Substitutions in a minibinder against a Lactobacillales STAS domain protein

The target was a STAS domain-containing protein from Lactobacillales, and the sequence used may be just one domain of it. Its binding site combined a hydrophobic N-terminal helix, loops bearing aromatic residues, and a more polar edge.

Target sequence: MLLSIFVFIAKVSKLKFNKANETIYISGQLFFASANSLIEYFEKQDPQENIMIDLSHVHIWDESGIDALFATLNILDTKYHSYKIVGLQTTNMKLKAKIDSINSL

Starting minibinder, 70 residues: SLEDRASLKFTVDPFKIIYPEVKAEIEKTQSPKETKVLLNQLKDIFVKEQSKSFGLDPVVVDRELSKIVN

Backbone model:
């Protein structure tokens, strides 16, 4: 029973990715249910020289979402010569403390 | 506390966003009885995951999300 509900959650919780001109535009809800889709997307990308990642349309709702973002940063360090993250923000002070280290990059 | 209220909002808001989409997806293939069971399981997963993430009282979270499921 728990497995079957995860099938439905996975279907509707996927992040959307649109790559154009060395920019990856990401949209959707980033939390425990979508965390893997973020990691899996970047694990499949071929190494490139430069990339910009636009998170302006991503809402981060919990620590699992932030953990996935940190895991993604580690993947980016191995796959790209340089990367830049834009649009990373939150209104939750507990999450903001964790996000601020990313924005200082 | 203000931090607890803000953290509860960060549990309730994504549930409000995803709930109707999950419900619609379930209803494509499942009966009304099965749909109700699965939607309560969705609520229980949110209670567990988001209470863990923010250190919230799961009873309080369950109460708030139950308002949406019914």
């Amino acid at each position: 029973m728990l497995l079957s509900i995860f099938v439905f959650i996975a279907k509707v919780s996927k992040l959307k990715f649109n790559k154009a001109n060395e920019t990856i535009y990401i949209s959707g809800q980033l939390f425990f249910a979508s965390a893997n889709s973020l990691i899996e997307y970047f694990e499949k990308q071929d190494p490139q020289e430069n990339i910009m990642i636009d998170l302006s349309h991503v809402h981060i709702w919990d620590e699992s979402g932030i953990d996935a973002l940190f895991a993604t940063l580690n993947i980016l360090d191995t796959k790209y010569h340089s990367y830049k993250i834009v649009g990373l923000q939150t209104t939750n002070m507990k999450l903001k403390a964790k996000i601020d280290s990313i924005n200082s990059l | 506390s203000l931090e607890d209220r803000a953290s509860l909002k960060f549990t309730v808001d994504p549930f409000k966003i995803i709930y109707p989409e999950v419900k619609a997806e379930i209803e494509k293939t499942q009966s009304p009885k099965e749909t109700k069971v699965l939607l309560n399981q969705l609520k229980d997963i949110f209670v567990k995951e988001q209470s863990k993430s923010f250190g919230l009282d799961p009873v309080v979270v369950d109460r708030e999300l139950s308002k949406i499921v019914n």

At the start, the binder's first two helices covered target I5, F8 and V12 in that helix and target F31, F32 and W61 in the loops, reaching target D62, E63, N92 and K94 at the edge. All complexes here were modeled, so both structures and outcomes are predictions rather than measurements. Each mutant was made from and compared with the template, meaning the best design up to that point, and all substitutions were in the binder.

1. F10Y ranked worse than the template. In helix 1, binder F10 had nestled against target W61, N92 and L95, whereas tyrosine only grazed target T91. Binder F54 also lost its contact with target L95. The added hydroxyl probably did not fit this partly nonpolar spot.

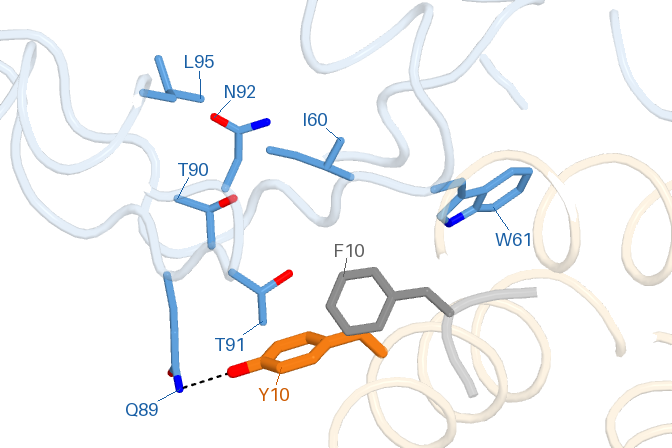
F10Y near target W61, T91, N92 and L95, with the old side chain gray, the new one orange and target residues blue. These views use one predicted model apiece and draw its polar contacts as dashes; the text goes by what most predictions agree on, which may be fewer bonds.

2. Q50V was predicted to bind more weakly. The helix 2 glutamine had rested against target D62. Valine met target W61 instead, and binder F10 and D13 both lost that tryptophan, suggesting that the short, branched side chain disturbed the packing around it.

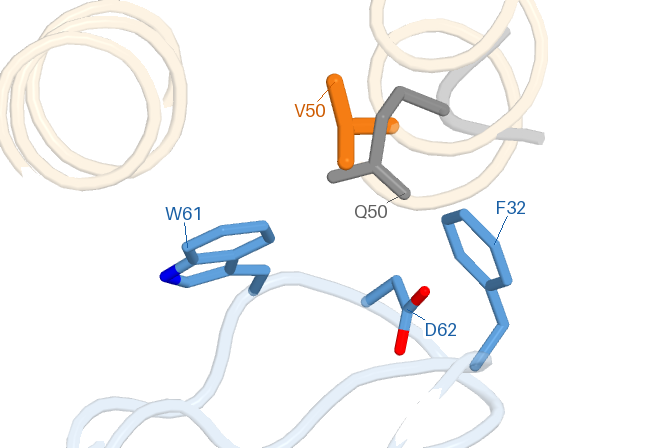
Q50V with target F32, W61 and D62.

3. L38P ranked far worse. Leucine had leaned on target I5, which proline hardly reached, and the binder shifted on the target. Proline lacks the backbone NH needed for helical hydrogen bonding, so it likely distorted helix 2.

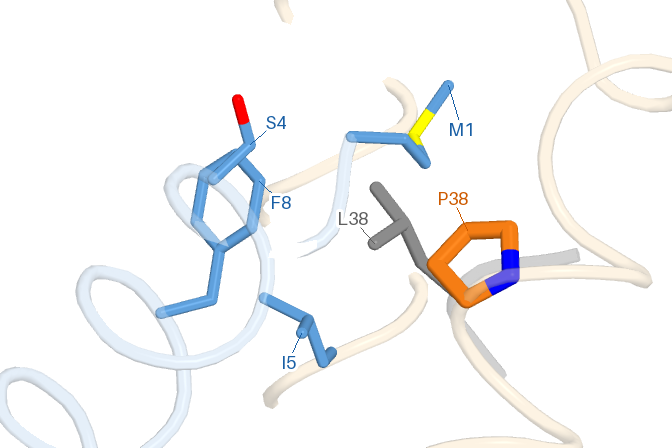
L38P beside target M1, S4, I5 and F8.

4. With F10N, predicted binding was weaker. Asparagine still touched target N92 but gave up target W61 and L95. Taken with the tyrosine result, this suggested that the position needed a large, wholly nonpolar side chain.

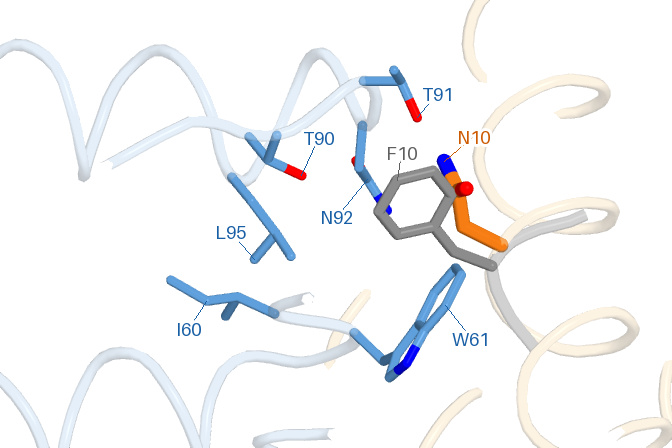
F10N among target W61, N92 and L95.

5. E21F ranked worse. Both side chains lay against target V12 from helix 1, so the ring found no new partner. Elsewhere, binder F10 lost target N92 and binder S53 lost its hydrogen bond to the target E63 backbone, changes the local contact did not explain.

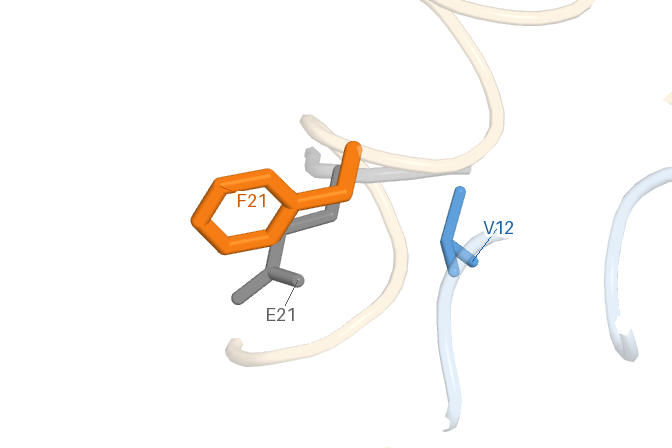
E21F next to target V12.

6. L38Q was predicted to bind more tightly and became the template. Leucine's contact with target I5 gave way to a hydrogen bond from glutamine to the backbone of target L3. An amide plausibly suited the exposed backbone near the target's N-terminus, enough to offset a lost hydrogen bond between the binder F54 backbone and target K94.

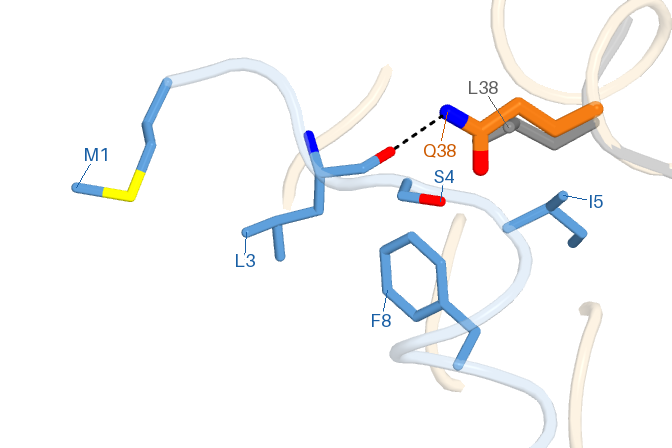
L38Q with target M1, L3, S4 and I5.

7. I26M ranked far worse. The helix 1 isoleucine had touched target F8, and methionine reached target I5 as well. However, binder L42 lost target I5, and binder S53 lost its hold on target E63. Methionine may have crowded its neighbor, though with other contacts gained, the size of the drop was hard to explain.

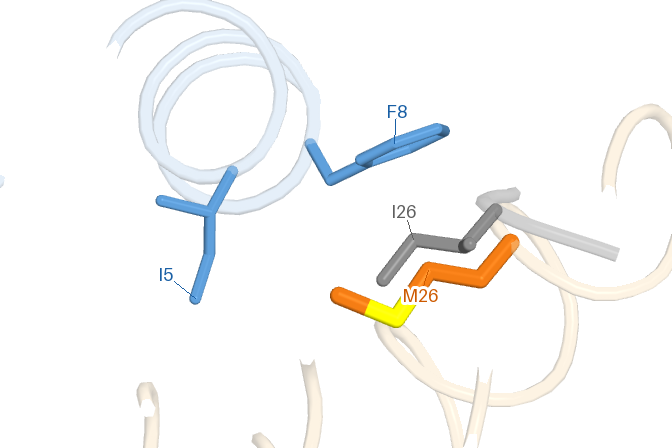
I26M beside target I5 and F8.

8. The S53T mutant was predicted to bind more weakly. Threonine kept serine's hydrogen bond to the target E63 backbone and took over the contact with target D62 from binder F54, while the backbone hydrogen bond to target K94 moved from binder position 53 to 54. The extra methyl may have strained this part of helix 2.

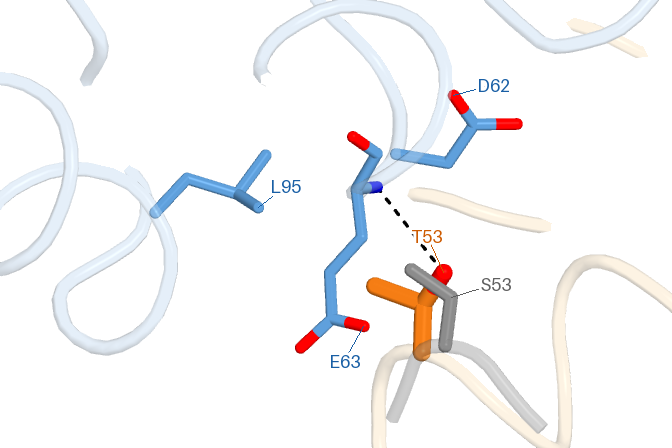
S53T near target D62, E63 and L95.

9. P14N ranked better and was carried forward. Proline had simply rested against target W61, while asparagine also hydrogen-bonded to it. Binder D4 gained a salt bridge with target K94 and binder S7 a hydrogen bond to target N92, although binder D13 lost target W61. Removing proline may have let helix 1 settle closer to the polar edge.

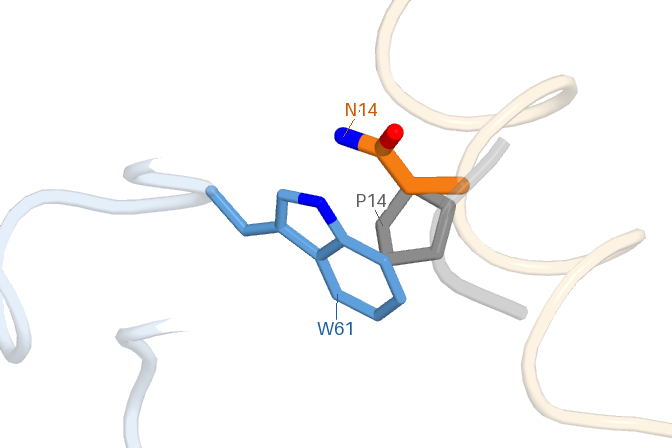
P14N next to target W61.

10. Q30L ranked about the same, so the template stayed. This loop glutamine had touched target F8 and hydrogen-bonded to the target M1 backbone. Leucine kept only the former contact, suggesting that a bond to the very tip of the chain was worth little.

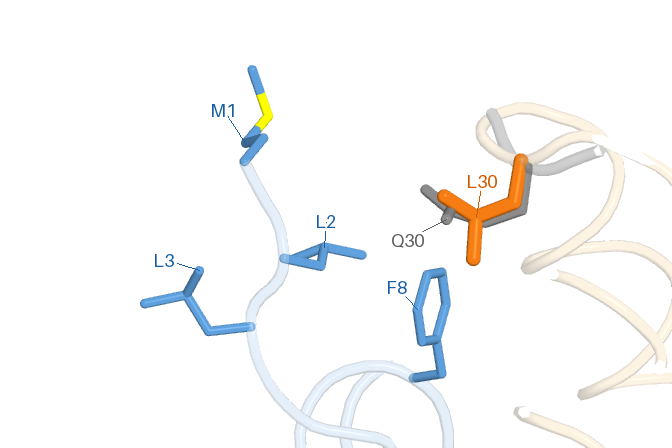
Q30L with target M1, L2, L3 and F8.

11. E21K left predicted binding essentially unchanged and was not adopted. Lysine lay against target V12 as glutamate had, although binder Q50 lost a hydrogen bond to target D62. The valine contact presumably used the side chain's aliphatic stem, making the sign of the charge unimportant.

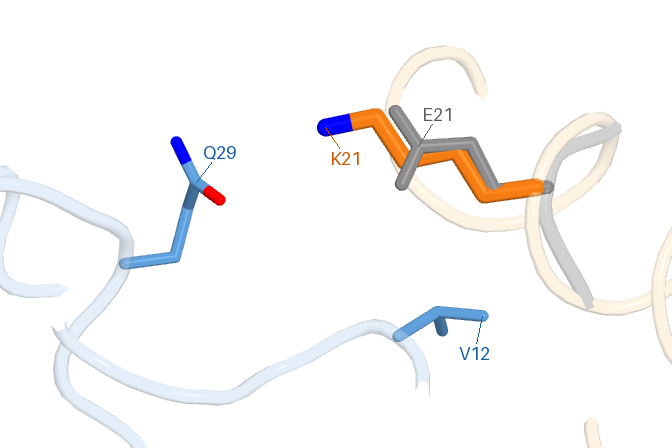
E21K near target V12 and Q29.

12. I18L/E21K/I26M/Q50M was predicted to bind more tightly, and the whole set entered the template. Binder L18 kept target F31 and W61 but released target V12, which binder K21 still touched. Binder M26 added target I5 to its contact with target F8, and binder M50 exchanged glutamine's hydrogen bond to target D62 for packing against target F32 and D62. Binder I45 also gained target I5. Broader hydrophobic coverage was a plausible cause, but no single substitution could be credited. Since I26M alone had ranked far worse on an earlier template, its effect apparently depended on the surrounding sequence.

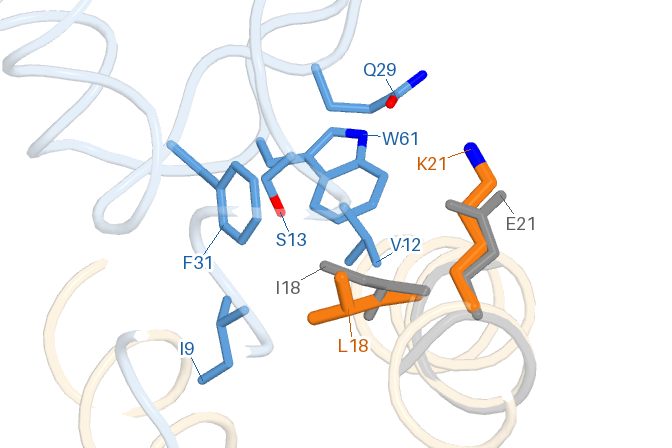
I18L/E21K with target I9, V12, F31 and W61.

13. E49F ranked level with the template and was not kept. The helix 2 glutamate had touched target F32 while sitting near the like charge of target D62. Phenylalanine preserved the contact and removed the charge, so that repulsion was probably minor.

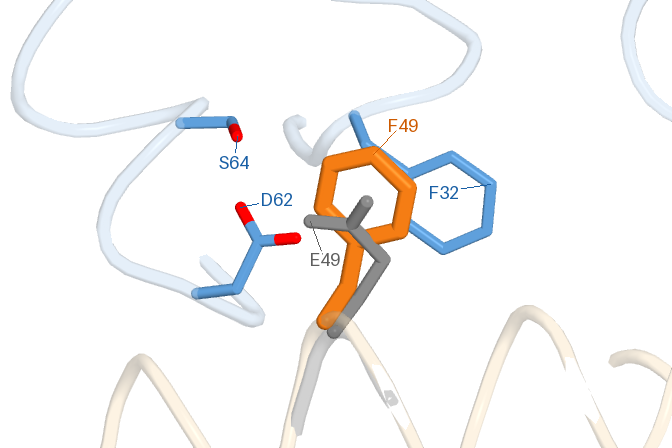
E49F beside target F32, D62 and S64.

14. S7L made no real difference to predicted binding, and serine stayed. Its hydrogen bond to target N92, early in helix 1, was replaced by leucine lying against target K94, apparently an even trade.

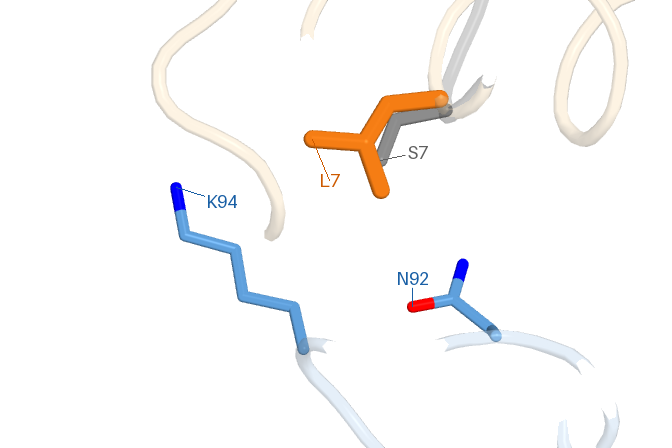
S7L near target N92 and K94.

15. K21R/L42S/E49D/F54L ranked far worse. Binder R21, D49 and L54 made no lasting target contact, and binder S42 only brushed target I5 and I9. Previously, binder F54 had fitted against target N92, K94 and L95, and binder L42 against target I9. Shrinking these hydrophobic helix 2 residues seemed the likeliest cause, but neither change was tested alone.

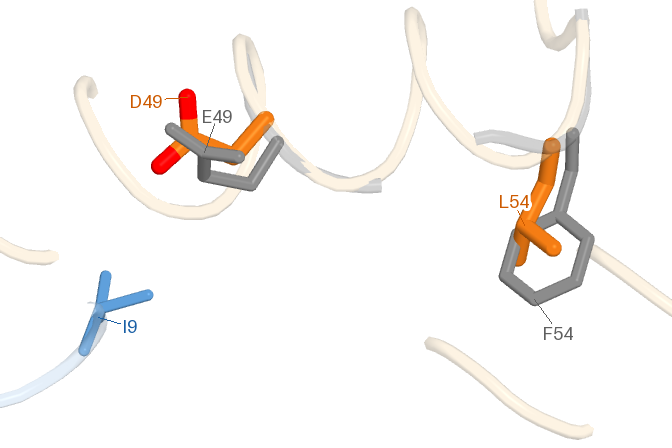
F54L/E49D with target I9, the old binder laid onto the new pose.

16. L18I/V22A/E25K/E34I was predicted to bind far more weakly. The mutant could not be placed reliably on the target, so its contacts were unknown. In the template, binder E25 had formed a salt bridge with target K11, while binder L18 met target F31 and W61, binder V22 met target I9, and binder E34 met target L2. Reversing the salt-bridge charge and trimming the valine could both have hurt, but the effects were inseparable.

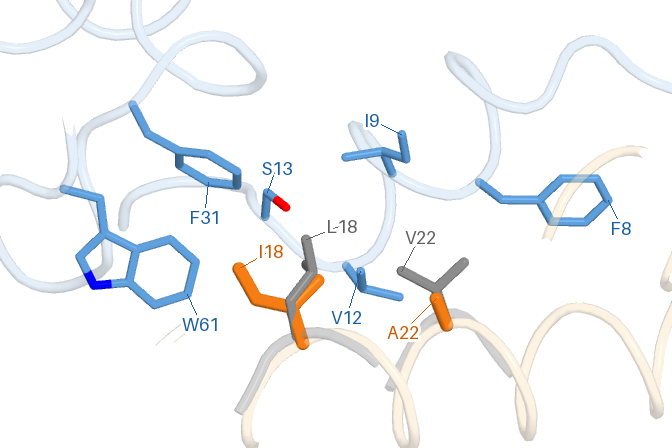
L18I/V22A laid onto the earlier design's pose, with target I9, V12, F31 and W61.

17. M50R ranked worse. Methionine had spanned target F32 and D62. Arginine met target W61 instead of pairing with the aspartate, and binder N14 lost its hydrogen bond to that tryptophan. As with valine here, the new contact may have disrupted the grip of helix 1.

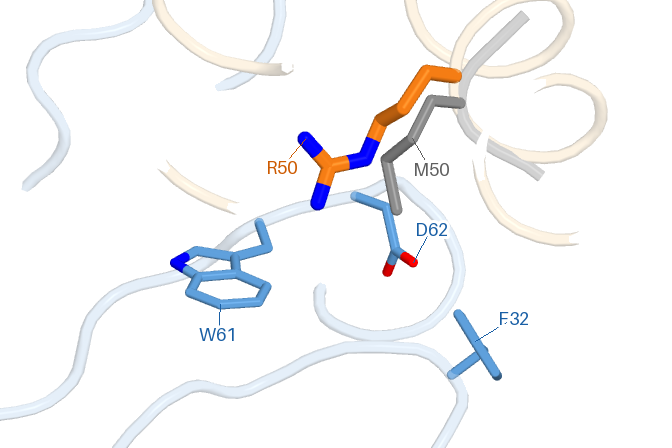
M50R among target F32, W61 and D62.

The best design overall was mutant 12, which carried P14N/I18L/E21K/I26M/L38Q/Q50M. It ranked far better than the start, and its interface was modeled with confidence.

Final sequence: SLEDRASLKFTVDNFKILYPKVKAEMEKTQSPKETKVQLNQLKDIFVKEMSKSFGLDPVVVDRELSKIVN

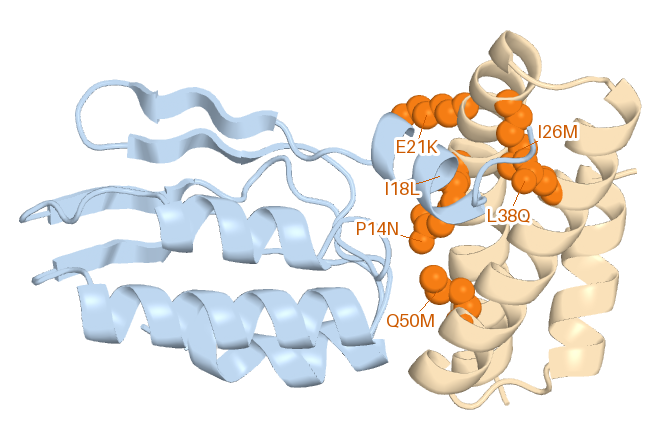
The final complex, with the target pale blue, the binder pale orange and side chains that differ from the start as orange spheres.

For this target, the predictions favored a broad hydrophobic face. Binder F10 and F54 sat around target L95, binder L18, F46 and M50 covered the aromatic loops, and binder V22, M26, L42 and I45 lined the target's N-terminal helix. Of these, phenylalanine at binder position 10 had the clearest support, while the methionines were favored only as part of a combination. Polar residues were favored where they had partners: binder N14 with target W61, binder Q38 and S53 with the target backbone, and probably binder E25 with target K11.

Binder positions 7, 30 and 49 tolerated the hydrophobic replacements tried, and position 21 accepted glutamate or lysine but fared worse with phenylalanine. The predictions disfavored proline at helical binder positions 14 and 38, polar groups at 10, valine or arginine at 50, and threonine at 53, along with combinations that shrank hydrophobic interface residues or reversed the charge at 25.